Tuning a minibinder against a bacterial glutaredoxin

Our starting design is an 85-residue helical minibinder that sits against a glutaredoxin family protein from a Spirochaetaceae bacterium. The structures here are all models, so read every effect on binding as a prediction rather than a measurement.

Target sequence: MPHQPESQDSLRYTDVNGSNNSNNVTVFALQRCGPCRDAKAFLDAHDVAYRYITVDWQLPDTRHAIKQRLEQAHGTRPIYPAIEVNGTLHFGFDAEQWTRLLDLGNGP

Starting design: SSSDDEVYKENLNYFKEKLKLSKEAQKIVDEAIEKKEKDIYKVLFKIYKKNKDDKEIKKIIEEIAYDQFDGSFNFEELEKEEEED

Structure prediction before any mutation:
């Protein structure tokens, strides 16, 4: 199998632990973003494990690579936050949608 | 992983490269680096305010905002908010 190229890993991120850890979850956010703060609070309240990436607090080359990936997946300019659940990207925070994506349904 | 100082400097150097024909922008960025102004949005907004009547510089600033921040800045709305204070 091809080895992933060793690159200088300049990616900045925070890994948040949580008991809801069956999914591979990454959040892409911006520093000045109300919906991003709402999304983080939602994930924290549901004890979800996730990686949090602030796209606009990266070295320029890293930022450009992330933005290119997000734009390709969205087909246009990204909507923040974006969440990647097990390799699939979703754009914008919606509590009902994220509940379904992460199997957090405890409602009636 | 990169330090906050490296990320900060490299992003401000990106502004300087894009705005290299504006001596005022160079001065503003150099002052921000010296003061370690952590809010790089404020740096770009200050450059915008000092150069908003220069259509070529304004266009470059808008390109930087789109490229770096995905357009999360709306400088015209930010300027109006300051005037309301």
């Amino acid at each position: 199998m091809p080895h992933q190229p060793e690159s200088q890993d300049s990616l900045r991120y925070t890994d948040v632990n949580g008991s809801n850890n069956s999914n591979n979850v990454t959040v892409f956010a911006l520093q000045r973003c109300g919906p991003c703060r709402d999304a983080k609070a939602f994930l924290d309240a549901h004890d979800v494990a996730y990686r949090y990436i602030t796209v606009d607090w990266q070295l320029p080359d890293t930022r450009h690579a992330i933005k290119q990936r997000l734009e390709q997946a969205h087909g246009t300019r990204p909507i923040y936050p974006a969440i990647e659940v097990n390799g699939t990207l979703h754009f914008g925070f919606d509590a009902e949608q994220w509940t379904r994506l992460l199997d957090l349904g405890n409602g009636p | 992983s990169s330090s906050d100082d490296e990320v900060y400097k490299e992003n401000l150097n990106y502004f300087k490269e894009k705005l290299k024909l504006s001596k005022e922008a160079q001065k503003i960025v150099d002052e921000a680096i010296e003061k370690k102004e952590k809010d790089i949005y404020k740096v770009l907004f200050k450059i915008y305010k000092k150069n908003k009547d220069d259509k070529e510089i304004k266009k470059i600033i808008e390109e930087i905002a789109y490229d770096q921040f995905d357009g999360s800045f709306n400088f015209e709305e930010l300027e109006k908010e300051e005037e309301e204070d």

The binder's N-terminus and first helix lie along the target's R12 and its stretch from W57 to H64. Binder D39 and Y41, around the start of helix 3, meet target R32, while the end of helix 4 and the following loop face target R63, K67, R77 and Y80. Each mutant is built on the running best and compared with it.

We begin with D4H, Y41D and F73L, which together leave predicted binding about the same. In helix 1, H4 rests against target W57 but gives up the aspartate's hydrogen bond to it and a salt bridge to target R12. Meanwhile D41 forms a salt bridge with target R32, and L73 settles against the same arginine. Gains and losses may cancel, and the starting design stays.

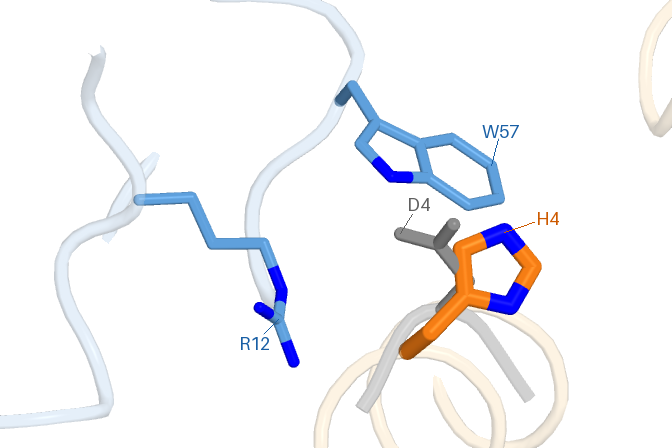
D4H beside target R12 and W57, with the old side chain in gray, the new one in orange and target residues in blue. Dashes in these pictures mark polar contacts in a single prediction; only those that persist from model to model count as bonds in the text.

S2P, in the N-terminal loop, is predicted to bind better. Serine touches target L59 and makes a backbone hydrogen bond to target R12. Proline keeps both and adds contact with target S10 and R12. Its ring probably fills the spot more fully while stiffening a floppy end of the chain. This mutant becomes the running best.

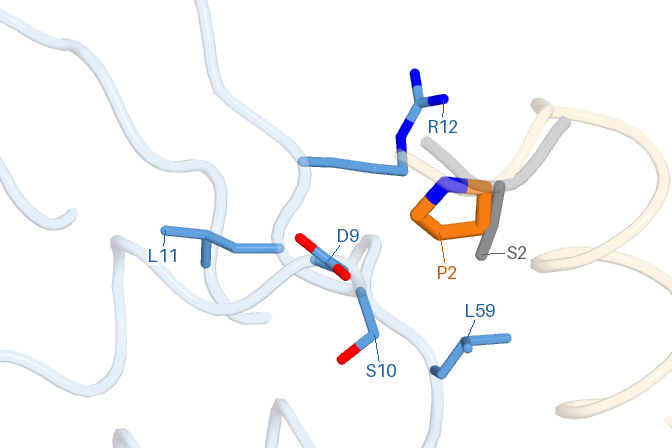
S2P with target D9, S10, L11, R12 and L59.

With E10M and Y41K, the modelled interaction gets much weaker, and no reliable pose emerges. In the running best, E10 leans on target L59 and Y41 hydrogen-bonds to target D56. A lysine near target R32 could be repelled, but without a pose that is a guess, and the methionine may matter too.

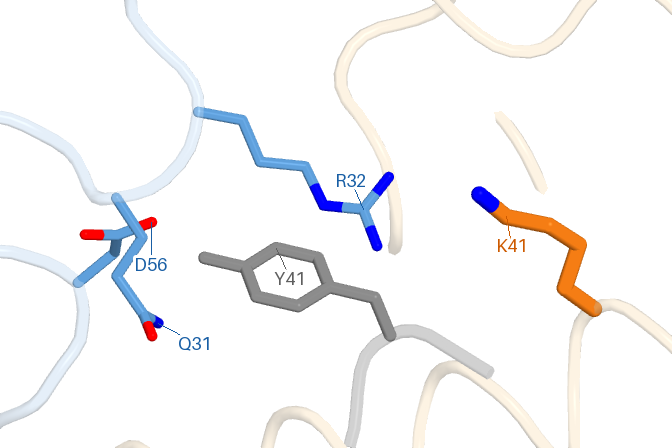
Y41K, laid onto the earlier design's pose, with target Q31, R32 and D56.

The pair S3H and N11D is predicted to bind far worse, again without a trustworthy pose. S3 only grazes target R12, but N11 in helix 1 sits against target P60 and hydrogen-bonds to both target R63 and the backbone of Q58. Aspartate has a similar shape but lacks the amide's donor group, which may break that network.

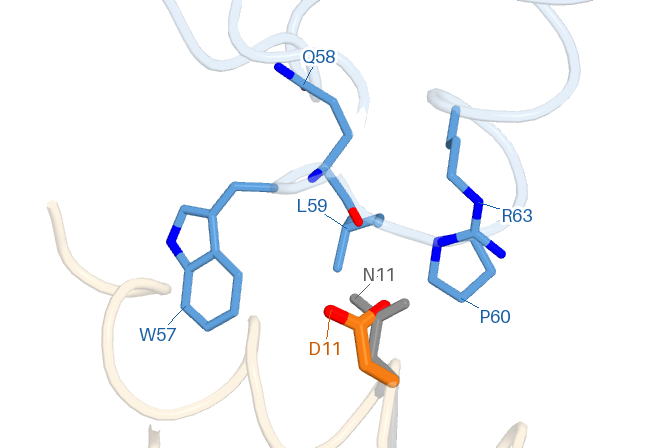
N11D, laid onto the earlier design's pose, with target W57, Q58, L59, P60 and R63.

Combining P2D with N11R makes the design much less likely to bind, by the model, which cannot place it with confidence. The mutant loses the proline ring and puts a long, positive side chain beside target R63. Either could be responsible, though both replacements of N11 fit the idea that this site needs a small, neutral amide.

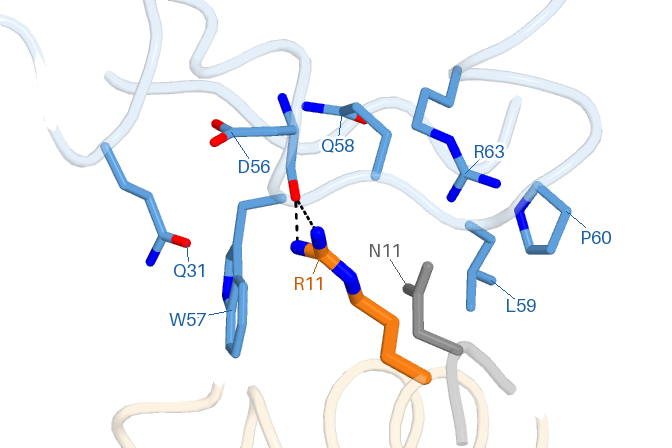
N11R with target Q31, D56, W57, Q58, L59, P60 and R63.

K38A with Q68K is predicted to weaken binding. A38, in the loop before helix 3, loses the lysine's faint touch on target W57. In helix 4, K68 lies against target R63 as glutamine does and adds a hydrogen bond to the backbone of target D56. It also brings two positive charges together, which plausibly costs more than the new bond returns.

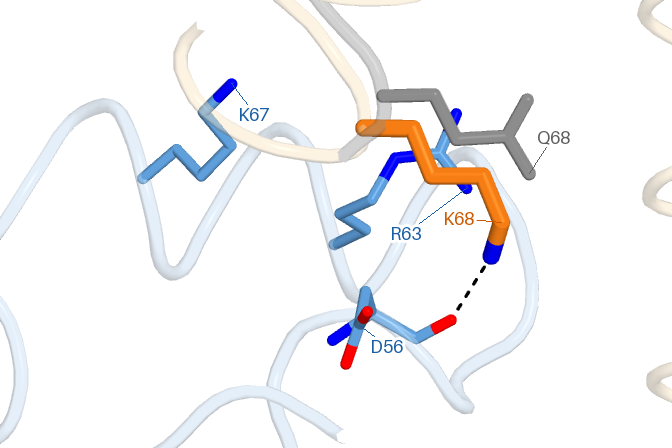
Q68K with target D56, R63 and K67.

The mutant carrying P2M and Q68H is also predicted to bind worse. M2 keeps the contacts with target R12 and L59 but loses S10, and binder I40 comes away from target W57. H68 actually gains contact with target D56 and a hydrogen bond to target R63, so added contacts are no guarantee of progress.

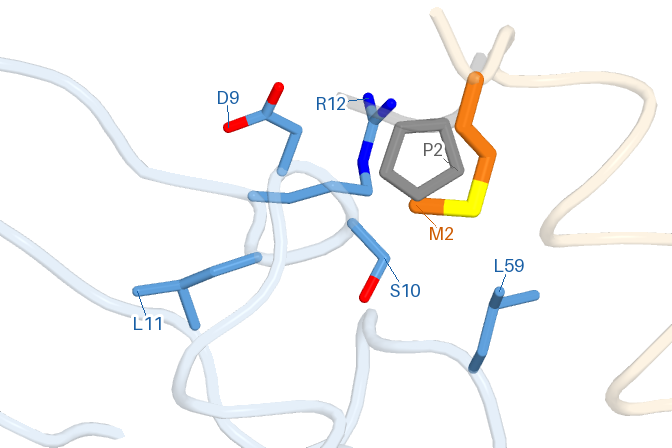
P2M with target D9, S10, L11, R12 and L59.

Under S1G, P2V and D67S, the modelled interaction gets far weaker. G1 loses the backbone pairing between S1 and target D9. V2 keeps its hydrogen bond to target R12 but no longer nestles against it. In helix 4, S67 retains a backbone bond to target K67 and drops the hydrogen bond to target H64. Both ends of the interface lose something, so the blame may be shared.

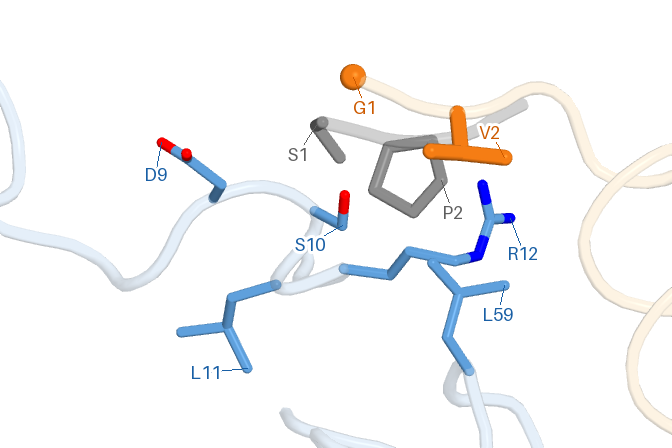
P2V and S1G with target D9, S10, L11, R12 and L59.

Q68P, D70E and S72T together are predicted to weaken binding sharply, leaving no dependable pose. In the running best, Q68 touches target R63, D70 lies against target K67 and Y80 with a salt bridge to R77, and S72 brushes target L30 and R32. Proline may distort the end of helix 4, and the longer glutamate may fit poorly despite keeping the charge.

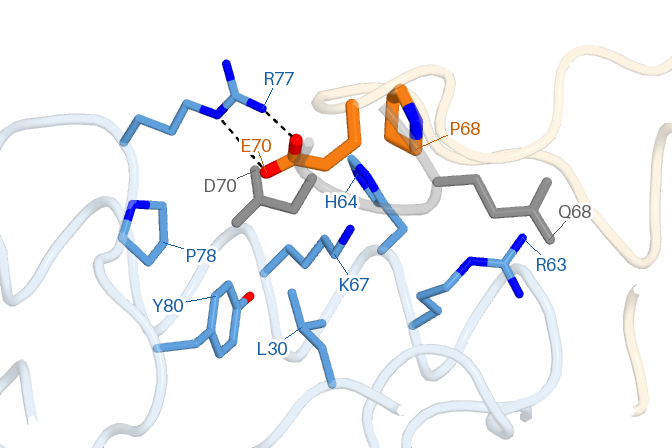
D70E and Q68P with target L30, R63, H64, K67, R77, P78 and Y80.

A mutant with I40F, Y66W and D67S is less likely to bind, by the model. The larger rings find no new partners: F40 still meets target W57, and W66 still meets target R77. S67 again loses the hydrogen bond to target H64, which suggests that aspartate is useful on this positively charged face.

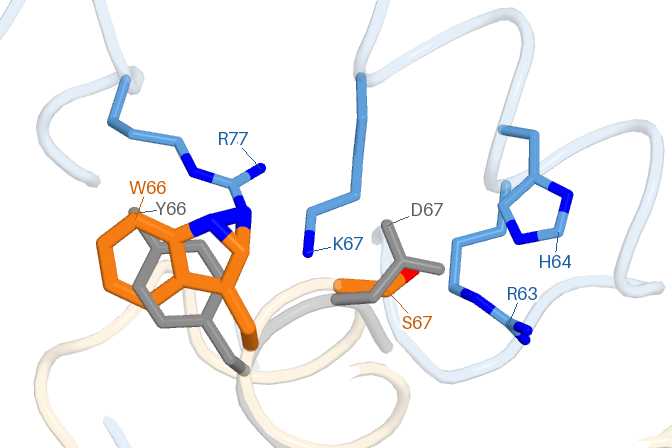
D67S and Y66W with target R63, H64, K67 and R77.

K38Y with F75L is predicted to strengthen binding. The mutated sites do little to explain it, since Y38 skims target W57 much as lysine does, and position 75 in helix 5 has no lasting target contact either way. Elsewhere, binder E81 gains a salt bridge to target R32, perhaps through a shift in that helix. Both mutations join the running best.

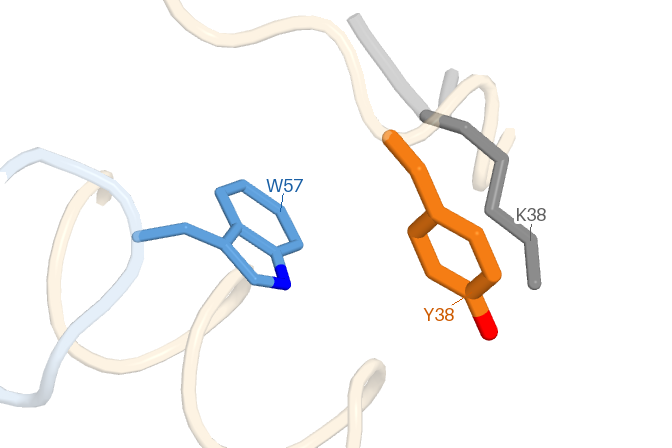
K38Y with target W57.

S3M on its own is predicted to bind worse. Where serine grazes target R12, methionine reaches to target W57, and binder E6 picks up a salt bridge to R12. However, binder P2 loses its hold on target S10 and R12, backbone hydrogen bond included. The larger side chain seems to pull the N-terminus out of its seat.

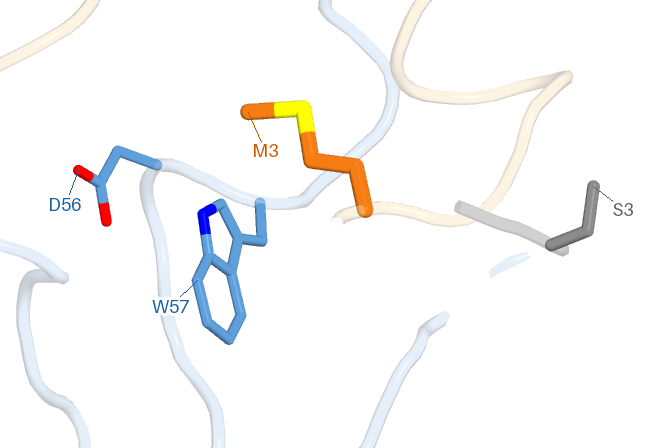
S3M, with the old binder laid onto the new pose, beside target D56 and W57.

With Y8L, I40L and Y66D, the modelled interaction gets stronger. Both leucines keep their predecessors' contact with target W57. D66 holds the backbone bond to target K67 and turns simple contact with target R77 into a salt bridge, while binder S1 pairs with the backbone of target D9. The new charge pair is an appealing explanation, though it is not tested alone. All three mutations carry forward.

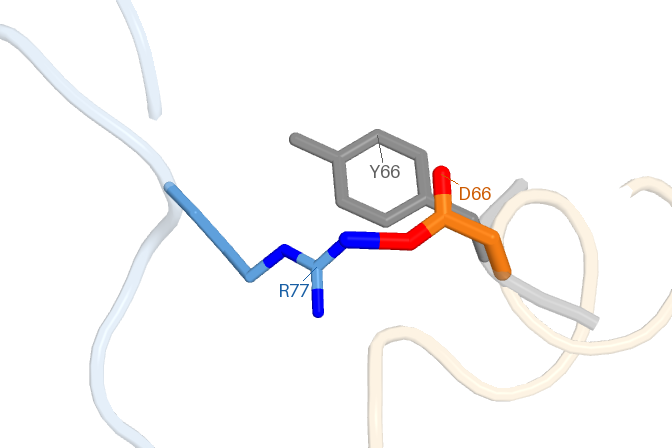
Y66D with target R77.

E6D, E10D and Y41P make a mutant predicted to bind much worse. Position 6 hardly meets target L59 either way, but the shorter D10 no longer reaches target P60. P41 stays against target R32 and loses tyrosine's hydrogen bond to target D56. Binder Y14, D66 and D67 shed contacts too, so the disturbance seems to spread.

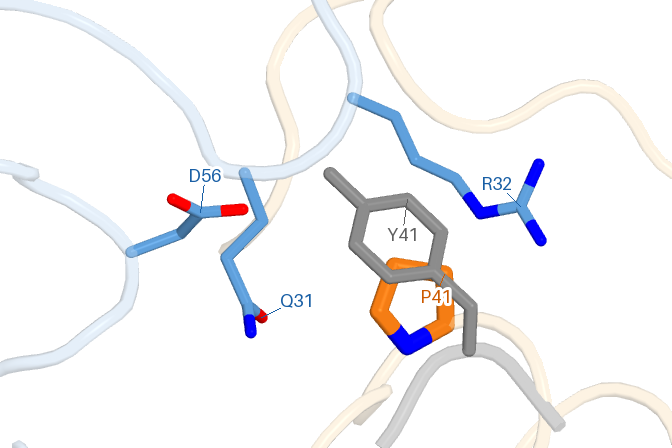
Y41P with target Q31, R32 and D56.

S1D plus L40Y is far less likely to bind, by the model. D1 loses serine's hydrogen bonds to the backbones of target D9 and L11, possibly because D9 repels it, and binder P2 comes off target S10 and R12. Y40 touches target W57 just as leucine does, with no new partner for its extra bulk.

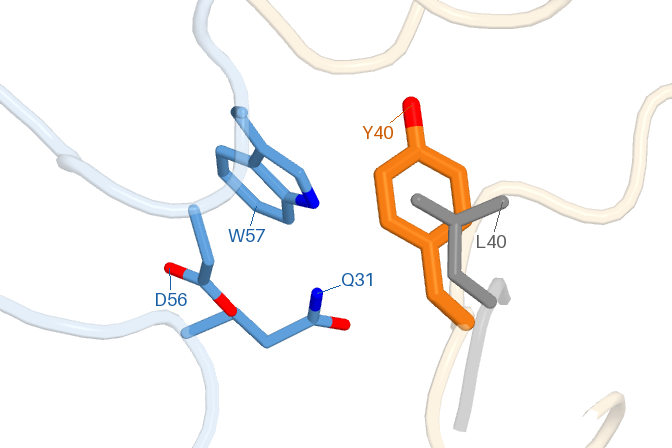
L40Y with target Q31, D56 and W57.

D70P and S72D are predicted to weaken binding greatly. D70, though close to the like charge of target E71, forms a salt bridge with target R77, hydrogen-bonds to Y80 and rests on K67. Proline trades all this for contact with target L30. D72 meets target R32 without forming a salt bridge, and binder Y38 and L40 leave target W57. The running best stands.

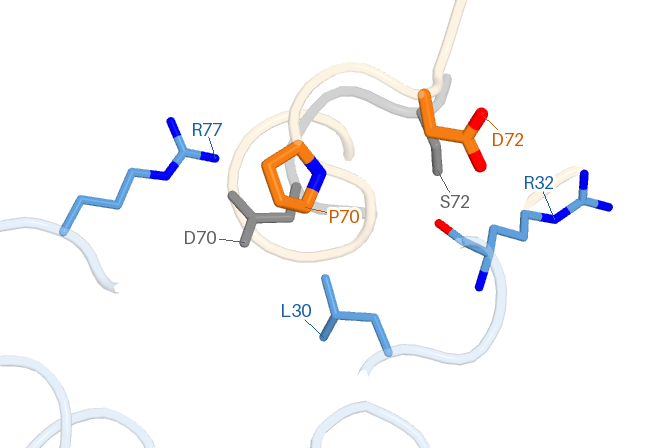
D70P and S72D, with the old binder laid onto the new pose, beside target L30, R32 and R77.

The best design overall carries S2P, Y8L, K38Y, I40L, Y66D and F75L. It is predicted to bind far better than the start, with a confidently modelled interface.

Final design: SPSDDEVLKENLNYFKEKLKLSKEAQKIVDEAIEKKEYDLYKVLFKIYKKNKDDKEIKKIIEEIADDQFDGSFNLEELEKEEEED

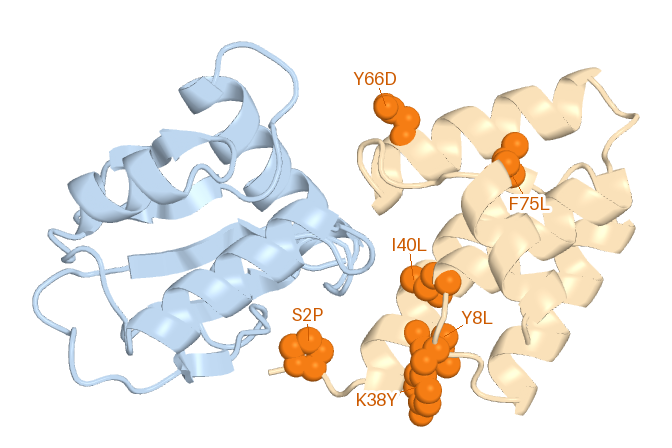
The final complex, with the target in pale blue, the binder in pale orange and side chains that differ from the start as orange spheres.

So what does this target want? The predictions favor an N-terminus seated along target D9 to R12, with serine at binder position 1, proline at 2, a small residue at 3 and D4 pairing with target R12. They favor nonpolar cover for target W57, supplied by binder V7, L8, Y38 and L40. Nearby, binder N11 offers a neutral amide to target Q58 and R63, E10 and Y14 cover target P60, and Y41 links target R32 and D56.

For the target's positive patches, the models prefer acids: binder D39 and E81 at target R32, D67 at R63, and D66 and D70 at R77. They argue against a charge at binder position 11, lysine at 41 or 68, aromatic rings at 40, proline at 41, 68 or 70, and anything that unseats the N-terminus. Only S2P and S3M are tested alone, so the other preferences are inferences from mutations made in combination or from contacts that persist.